Client: The target is a bacterial DUF2249 domain-containing protein: MTTPSPSPSPSPSAPDIVNAYPFDARGIARRFRHSAIFGALDALQPGEAMRFVNDHDPLPLLDQLRQRFEDRLVIEYRQREVGAIVIDFIVVA

The starting antibody Fv, numbered sequentially along each chain, is: VH: QVQLQESGPGLVKPSQTLSLTCSFSGFSSSSDLRRLGWIRQPSGKGLEWLAHIYRSGIKFYNPSLKSRLTISKDTSKNQVSLKITSVTAADTAVYFCAHMSSSKKGADYWGQGTLVTVSS VL: DIQMTQSTSSLSASVGDRVTITCRASQSVDRVLNWYQQKPGKAVKLLIYYASNLESGVPSRFSGSGSGTDYTLTISSLQQEDFATYFCQQSNKLPYTFGQGTKLEIK

The predicted pose of the binder on its target:
Amino acid sequence: MTTPSPSPSPSPSAPDIVNAYPFDARGIARRFRHSAIFGALDALQPGEAMRFVNDHDPLPLLDQLRQRFEDRLVIEYRQREVGAIVIDFIVVA
Amino acid sequence: QVQLQESGPGLVKPSQTLSLTCSFSGFSSSSDLRRLGWIRQPSGKGLEWLAHIYRSGIKFYNPSLKSRLTISKDTSKNQVSLKITSVTAADTAVYFCAHMSSSKKGADYWGQGTLVTVSS
Amino acid sequence: DIQMTQSTSSLSASVGDRVTITCRASQSVDRVLNWYQQKPGKAVKLLIYYASNLESGVPSRFSGSGSGTDYTLTISSLQQEDFATYFCQQSNKLPYTFGQGTKLEIK
Repeated sequence: MTTPSPSPSPSPSAPDIVNAYPFDARGIARRFRHSAIFGALDALQPGEAMRFVNDHDPLPLLDQLRQRFEDRLVIEYRQREVGAIVIDFIVVA
Repeated sequence: QVQLQESGPGLVKPSQTLSLTCSFSGFSSSSDLRRLGWIRQPSGKGLEWLAHIYRSGIKFYNPSLKSRLTISKDTSKNQVSLKITSVTAADTAVYFCAHMSSSKKGADYWGQGTLVTVSS
Repeated sequence: DIQMTQSTSSLSASVGDRVTITCRASQSVDRVLNWYQQKPGKAVKLLIYYASNLESGVPSRFSGSGSGTDYTLTISSLQQEDFATYFCQQSNKLPYTFGQGTKLEIK
């Protein structure tokens, strides 16, 4: 941990997020991921976000989130590389 | 009944900071107010979305200008403000305040716009 | 960014004409496409949202259609007050982007 690398470029349109709570889906059994993700999002207040970490691009989950939360949730990728997905799920209402 | 009114400096010199204020009224409940934002139109050109701020305080910026933009709100004064730093002639435009209810509904209320000219 | 193109920058028409204005996106916007009317010195007015939904208070002579990348705004019988500039806008993906506008002029 002694070799610094350049900071990655900021994501386009990334908002100022005051309270982003880490949520690493890779450590949660697949059987429970849906309930854990949705339950945690339901607990957040407007202005808060879940910083979601996954090993692959979760397109079906994103569709489900858009259906459930509609315009109450804004979805912003922080990192979208093979094996390294970081997405902010931002509660705006 | 909803009213949005822009206020701005008219003339700004290059390299200065452009400050705009939008005063709003007429929303029948706080839940009808979702997002307020700024859109600009350079002379003879198209419209460009700049930024918007949710009632919750969450802000989004056009990445092409992000480092120069600051949007803020003052709920006690029913105002939303935009600052653009380090202005050039390319920032000469009419600036509109707009309300944006949902992504599927677009910008449902606009102000009349205020012209800002950047000139030496 | 999603580019929005209105192929016609200016259109001449007479009162009573049927007018169609087109808008093309550089990638699908999934019908999250809005139409606005702009007159000089006036507040911009939302006409159509989600490709085909008429905004409250907008005359029924305005209609919208389209899907994917191709969208149209239609005025079935042009009135004197309809001479203006019309913009499409996608609000499906940030940054939101507008077409360059189509100016509708009398005769």

Consultant: Every structure and every effect on binding discussed here comes from computation, not from an experiment.

Client: The first candidate is VH Tyr54Ile + Ile58Glu + Phe60Ile, in CDR-H2. The starting Fv has no reliable placement on the target, so the original contacts are unknown. Is this likely to hurt the interaction?

Consultant: Yes, it is predicted to hurt. Two aromatic rings go and a charge replaces a hydrophobic side chain, but the candidate cannot be placed reliably either, so no contact explains the loss. The starting Fv remains the parent sequence.

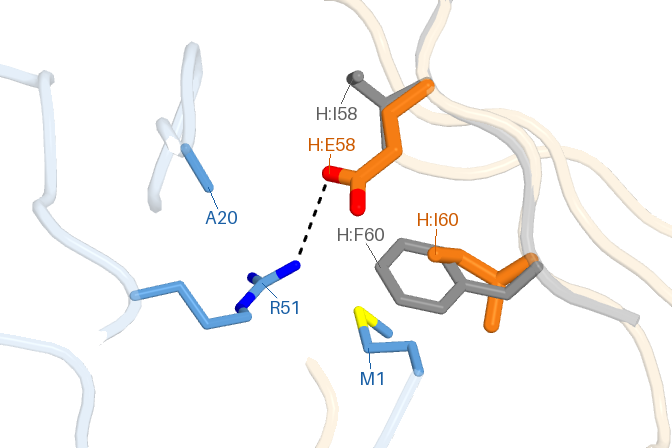
VH Ile58Glu and Phe60Ile near target Met1, Ala20 and Arg51, with the old binder laid onto the new pose, old side chains gray, new ones orange and target residues blue. In every panel, a dashed line is a polar contact in that particular model; the text follows the consensus of the predictions, so the two can differ.

Client: Compare VH Ser101Ala + VL Asp30Gly + VL Lys93Ser, in CDR-H3, CDR-L1 and CDR-L3, with the parent sequence. Which binds more tightly?

Consultant: The candidate, by prediction, and it becomes the parent sequence. The Fv now takes a defined position: VL Ser93 rests against target Ile75 and Tyr77, VH Ala101 grazes target Asp71, and VL Gly30 grazes target Asp63. Removing an acid near Asp63 may ease repulsion, and serine may fit where lysine does not, but the three mutations share the credit.

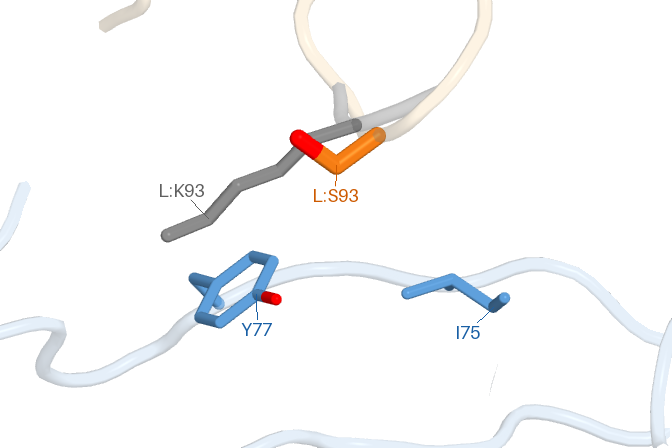
VL Lys93Ser beside target Ile75 and Tyr77, with the old binder laid onto the new pose.

Client: VH Tyr54 lies against target Val74 and Val92. Up, down or flat: how does VH Tyr54Asp affect binding?

Consultant: Sharply down in the prediction, with no dependable pose left. Two valines offer a carboxylate nothing to pair with, so trading the ring for a charge probably spoils a nonpolar contact. Tyrosine stays.

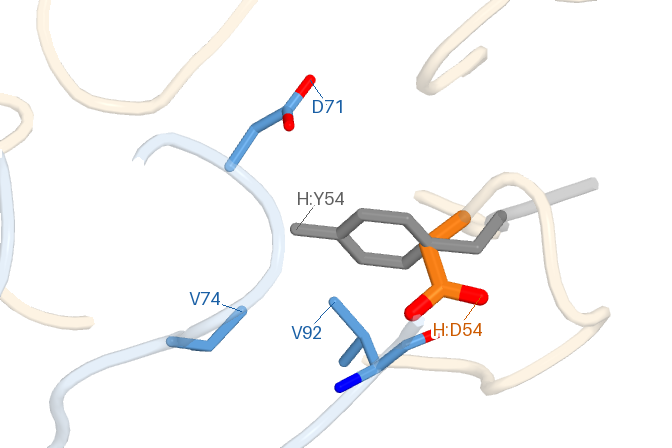
VH Tyr54Asp laid onto the earlier pose, with target Asp71, Val74 and Val92.

Client: In the same loop, VH Lys59 has a backbone hydrogen bond to target Asp16, and VH Phe60 contacts target Ser13, Ala14, Val74, Ile90 and Val92. What does VH Tyr54Phe + Lys59Ala + Phe60Tyr do to the strength of the complex?

Consultant: It greatly weakens the modelled complex and is dropped. The Fv loses its defined position. The aromatic swaps only remove or add a hydroxyl, but with the lysine changing too, this candidate cannot show which mutation is responsible.

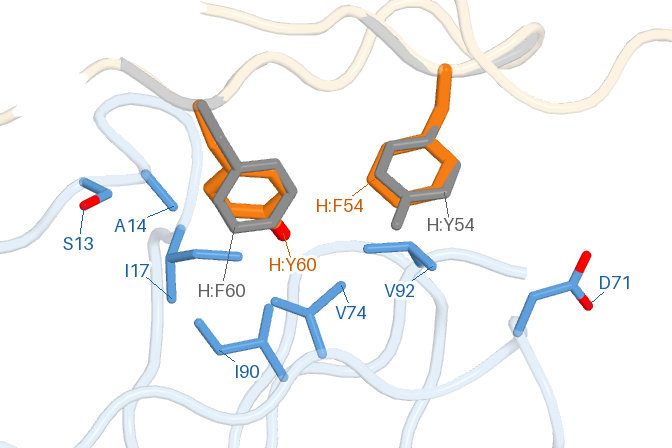
VH Phe60Tyr and Tyr54Phe laid onto the earlier pose, with target residues including Ala14, Val74, Ile90 and Val92.

Client: VH Phe60Leu + VH Ala101Ser + VL Ser93Lys replaces that phenylalanine and restores the starting residues beside target Asp71, Ile75 and Tyr77. Does it reduce affinity?

Consultant: No, predicted affinity seems steady, and the parent sequence stays. The pose shifts, however. VH Leu60 meets target Pro15, while VH Ser101 and VL Lys93 find no lasting partner. VH Asp32 gains a salt bridge to target Arg72, and VH Leu33 contacts target Asp71 and Arg72. These gains may offset the contacts lost between VH Tyr54 and target Val74, VH Tyr61 and target Ser13, and VL Gln27 and target Arg80.

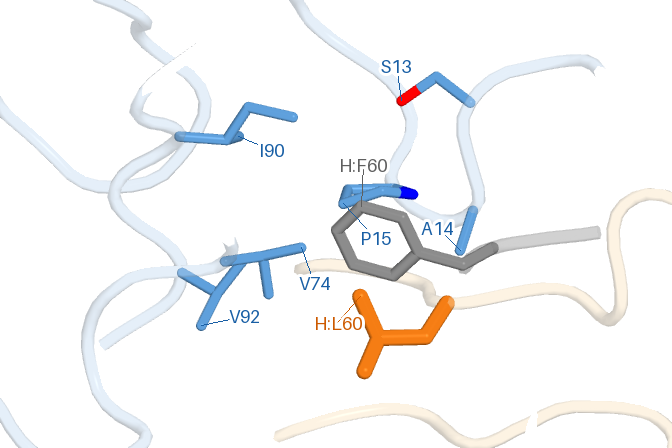
VH Phe60Leu with target Ser13, Ala14, Pro15, Val74, Ile90 and Val92.

Client: How does VH Phe60Tyr alone, at the ring touching target Val74, Ile90 and Val92, stack up against the parent sequence?

Consultant: Far behind it on predicted binding, so it is set aside. No reliable pose survives. The added hydroxyl probably crowds this largely nonpolar patch or is buried without a partner. This mutation could be enough to explain the earlier loss from the triple that contains it, though that does not clear the other two.

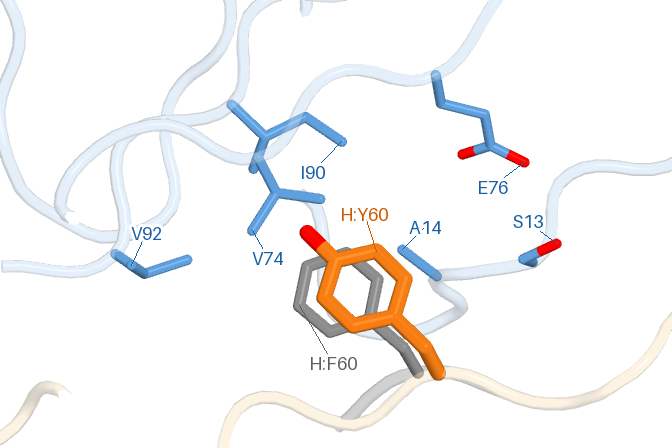
VH Phe60Tyr with target Ser13, Ala14, Val74, Glu76, Ile90 and Val92.

Client: VH Ser102, in CDR-H3, sits against target Asp71. Is VH Ser102Asp likely to hurt the interaction?

Consultant: Yes, it is expected to hurt badly, and serine is kept. The candidate has no settled placement, plausibly because two neighboring carboxylates repel each other.

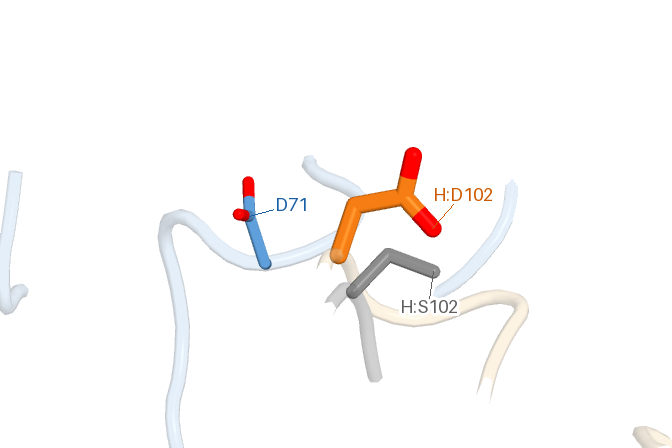
VH Ser102Asp beside target Asp71.

Client: VH Gly57 brushes target Asp16, VH Ile58 contacts target Pro46 and Val92, and VL Ser93 contacts target Ile75 and Tyr77. Which binds more tightly, VH Gly57Asp + VH Ile58Leu + VL Ser93Lys or the parent sequence?

Consultant: The parent sequence, by a wide computed margin. The candidate cannot be positioned with confidence. An acid near target Asp16, altered branching at VH 58 and a long cation at VL 93 could each contribute, but their effects are not separated here.

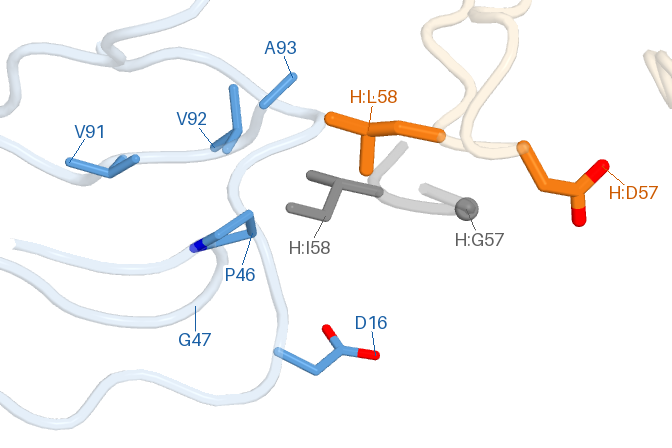
VH Ile58Leu and Gly57Asp with target residues including Asp16, Pro46, Gly47 and Val92.

Client: Take VH Phe60Leu by itself, replacing the ring that spans target Ser13, Ala14, Val74, Ile90 and Val92. Is binding up, down or flat?

Consultant: Up, as modelled, and this becomes the parent sequence. Leu60 keeps only the contact with target Val74. VH Tyr54 also leaves that valine, and VH Tyr61 loses its backbone hydrogen bond with target Ser13, so the contacts do not explain the gain. A smaller nonpolar side chain may simply be easier to accommodate. The result suggests that VH Ala101Ser + VL Ser93Lys cancels this benefit in the earlier combination.

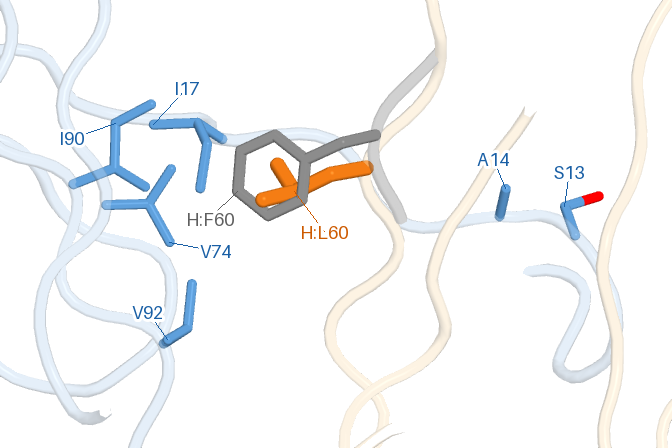
VH Phe60Leu with target Ser13, Ala14, Ile17, Val74, Ile90 and Val92.

Client: VH Arg34, in CDR-H1, has no persistent contact with the target. What does VH Arg34Asn do to the strength of the complex?

Consultant: Nothing notable is predicted. Asparagine makes no lasting contact either, which fits a position contributing little in this pose. Arginine stays.

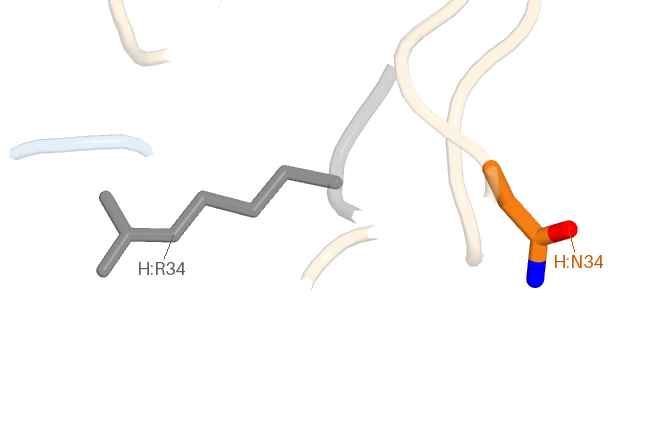
VH Arg34Asn, with the old binder laid onto the new pose and no target residue close enough to draw.

Client: VH Ala101 now has no stable partner, and VL Gln27 leans on target Arg80. VL Leu94 contacts target Val74 and Glu76 and shares a backbone hydrogen bond with Ile75. Does VH Ala101Leu + VL Gln27Tyr + VL Leu94Tyr reduce affinity?

Consultant: Yes, computed affinity seems to decrease, so none is kept. VH Leu101 skims target Asp71, and VL Tyr27 still meets target Arg80. VL Tyr94 retains the backbone bond and target Glu76 but trades Val74 for Ala14. The pose shifts, adding a salt bridge from VH Arg35 to target Asp71, a contact from VH Leu60 to target Ala14, and a hydrogen bond from VH Lys66 to the target Ser13 backbone. Three bulkier residues may push the Fv into a poorer fit despite these additions.

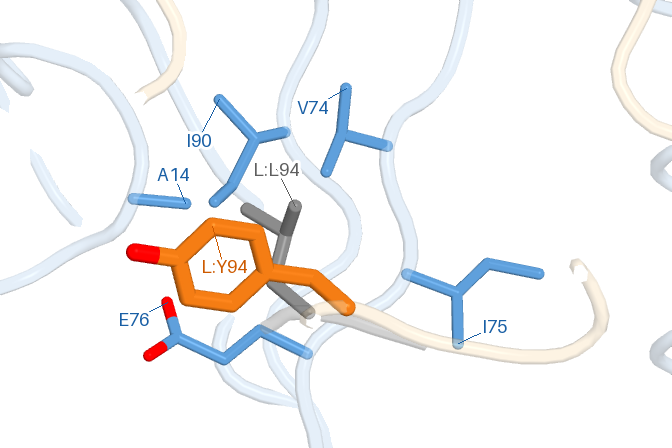
VL Leu94Tyr with target Ala14, Val74, Ile75, Glu76 and Ile90.

Client: VH Ile58 nestles against target Pro46, Gly47 and Val92. How does VH Ile58Met stack up against the parent sequence?

Consultant: Far behind it in predicted binding, so isoleucine stays. Methionine keeps target Val92 but otherwise reaches Pro15, and the Fv moves. VH Tyr54 regains target Val74 and VL Tyr50 hydrogen-bonds to target Asp63, yet VL Gln27, Ser93 and Leu94 lose target Arg80, Ile75 and Val74, respectively. Isoleucine's compact, branched shape seems to help hold both chains in register, which hydrophobicity alone does not ensure.

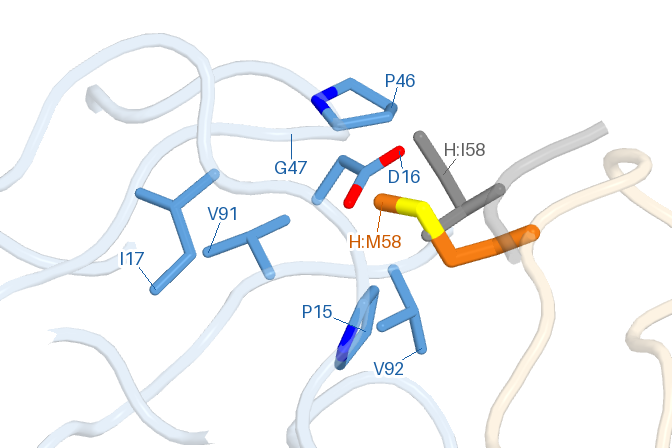
VH Ile58Met with target residues including Pro15, Pro46, Gly47 and Val92.

Client: VH Ala101Asn + VL Ser93Glu + VL Leu94Tyr changes the unengaged alanine and both CDR-L3 residues lying along the target strand from Val74 to Tyr77. Is it likely to hurt the interaction?

Consultant: Yes, severely, according to the prediction, and it is discarded. No trustworthy pose remains. Glutamate may be too long and charged for the serine's site, particularly with target Glu76 on that strand, but the other mutations could matter as much.

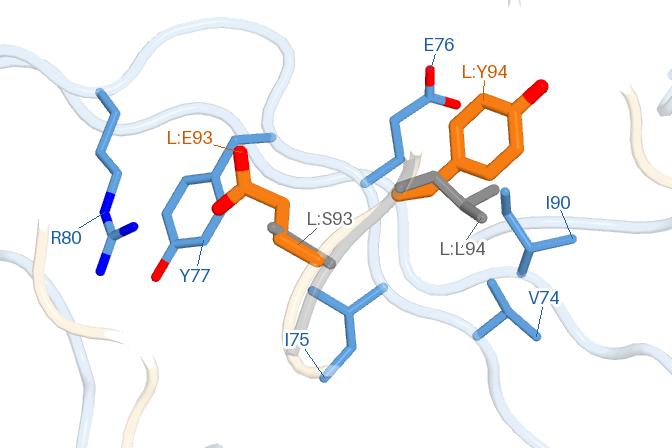
VL Leu94Tyr and Ser93Glu laid onto the earlier pose, with target residues including Val74, Ile75, Glu76 and Tyr77.

Client: Compare VL Ser93Lys alone with the parent sequence, where the serine touches target Ile75 and Tyr77. Which binds more tightly?

Consultant: The parent sequence is predicted to, and it is retained. Lysine ends up near target Arg66, another positive charge, in a shifted pose. VH Arg35, Tyr54 and Lys59 pick up target Asp71, Ala93 and Asp16, respectively, while VH Leu60, VL Gln27 and VL Val32 lose target Val74, Arg80 and Arg66. Repulsion and extra length are likely causes, which supports a role for VL Lys93Ser in the early gain.

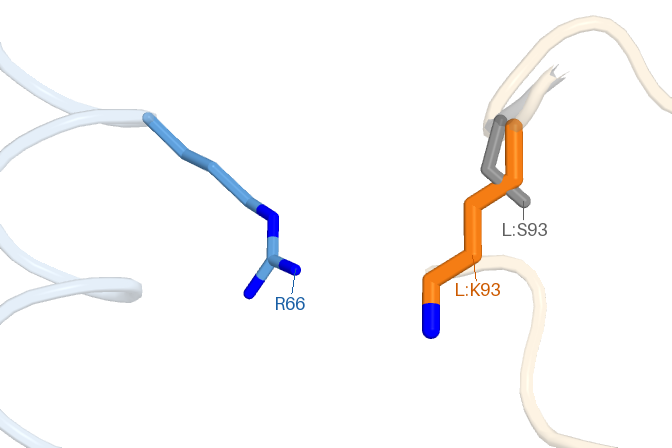
VL Ser93Lys near target Arg66, with the old binder laid onto the new pose.

Client: VH Ser102 now only brushes target Asp71. Does VH Ser102Asn leave binding up, down or flat?

Consultant: Flat in the prediction, so serine remains. Asparagine makes the same glancing contact. It is about the size of aspartate but neutral, which points to charge as the problem with VH Ser102Asp, although the parent sequences differ.

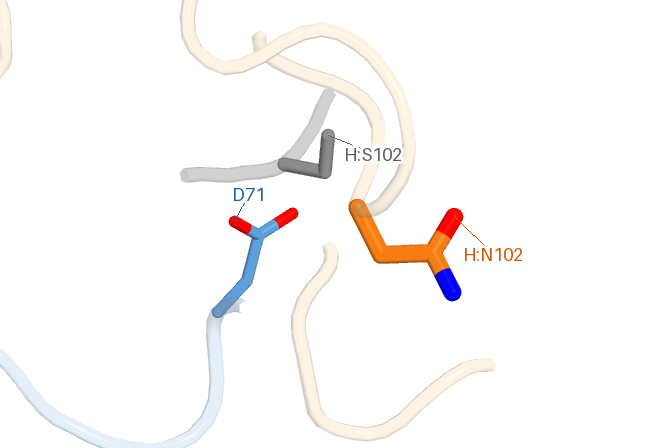
VH Ser102Asn beside target Asp71, with the old binder laid onto the new pose.

Client: VL Leu94 lies across target Val74 and Glu76, its backbone bonded to Ile75. What does VL Leu94Glu do to the strength of the complex?

Consultant: It is predicted to weaken it greatly, leaving no clear binding position. Glutamate probably gives up the nonpolar contact with target Val74 while bringing a like charge next to Glu76. Leucine stays.

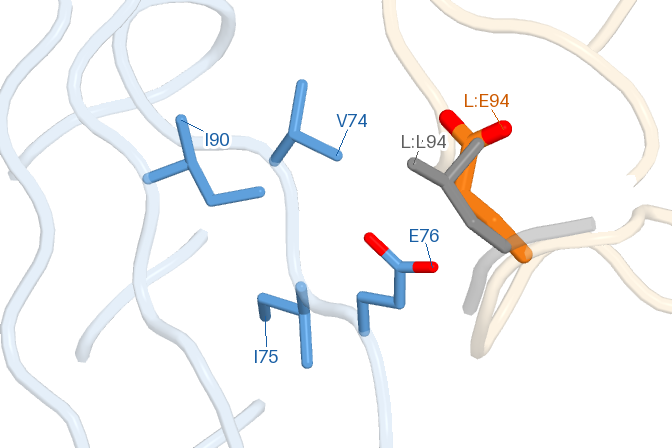
VL Leu94Glu with target Val74, Ile75, Glu76 and Ile90.

Client: VH Ala107, in CDR-H3, makes no consistent target contact. Does VH Ala107Asp reduce affinity?

Consultant: No, predicted affinity seems to increase greatly, and the mutation is carried forward. Aspartate has no steady partner on the target either. Elsewhere, VH Leu60 gains target Ala14, VH Tyr61 recovers its backbone hydrogen bond with target Ser13, and VH Pro63 meets target Pro12. The effect looks indirect, perhaps through the shape of CDR-H3 or the pairing of VH and VL, but the contacts do not establish how.

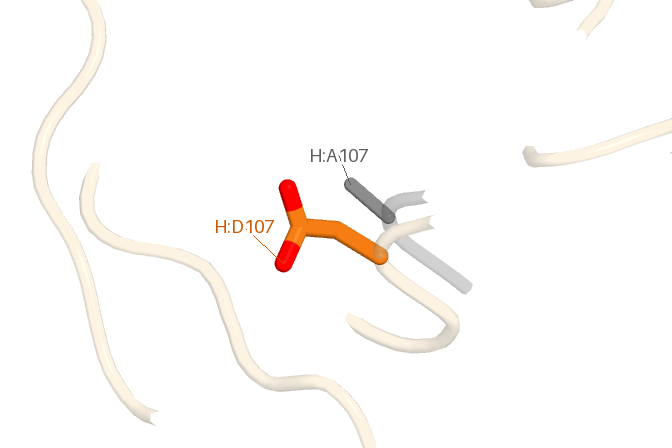
VH Ala107Asp, with no target residue close enough to draw.

Client: Which sequence is best overall?

Consultant: That candidate, with predicted binding far better than the start. It carries VH Phe60Leu + Ser101Ala + Ala107Asp and VL Asp30Gly + Lys93Ser: VH: QVQLQESGPGLVKPSQTLSLTCSFSGFSSSSDLRRLGWIRQPSGKGLEWLAHIYRSGIKLYNPSLKSRLTISKDTSKNQVSLKITSVTAADTAVYFCAHMASSKKGDDYWGQGTLVTVSS VL: DIQMTQSTSSLSASVGDRVTITCRASQSVGRVLNWYQQKPGKAVKLLIYYASNLESGVPSRFSGSGSGTDYTLTISSLQQEDFATYFCQQSNSLPYTFGQGTKLEIK

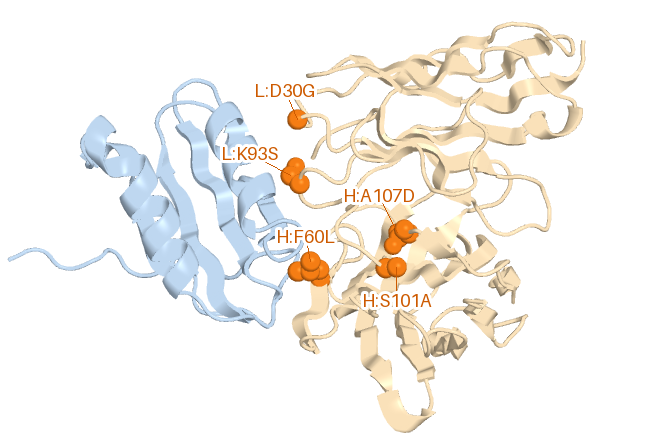
The whole final complex, with the target pale blue, the binder pale orange and side chains that differ from the start as orange spheres.

Client: What does this target want from a binder?

Consultant: The predictions favor well-fitted hydrophobic side chains in CDR-H2: VH Tyr54 on target Val92, branched VH Ile58 on target Pro46, Gly47 and Val92, and VH Leu60 on target Ala14 and Val74. In CDR-L3 they favor small, neutral VL Ser93 against target Ile75 and Tyr77, and aliphatic VL Leu94 over target Val74. Backbone hydrogen bonds join VL Leu94 to target Ile75 and VH Tyr61 to target Ser13.

Around target Asp71, they favor a neutral residue at VH 102. VH Met100 and Ser103 touch that acid, and VH Arg34 forms a salt bridge with it in the final model, although replacing that arginine makes little difference in an earlier parent sequence. VL Gln27 on target Arg80, and VL Val32 and Asn92 on target Arg66, extend the interface. Aspartate is favored at VH 107 despite having no steady target contact.

The predictions disfavor acids at VH 54, VH 102 and VL 94, lysine at VL 93, and even the seemingly conservative methionine at VH 58 and tyrosine at VH 60.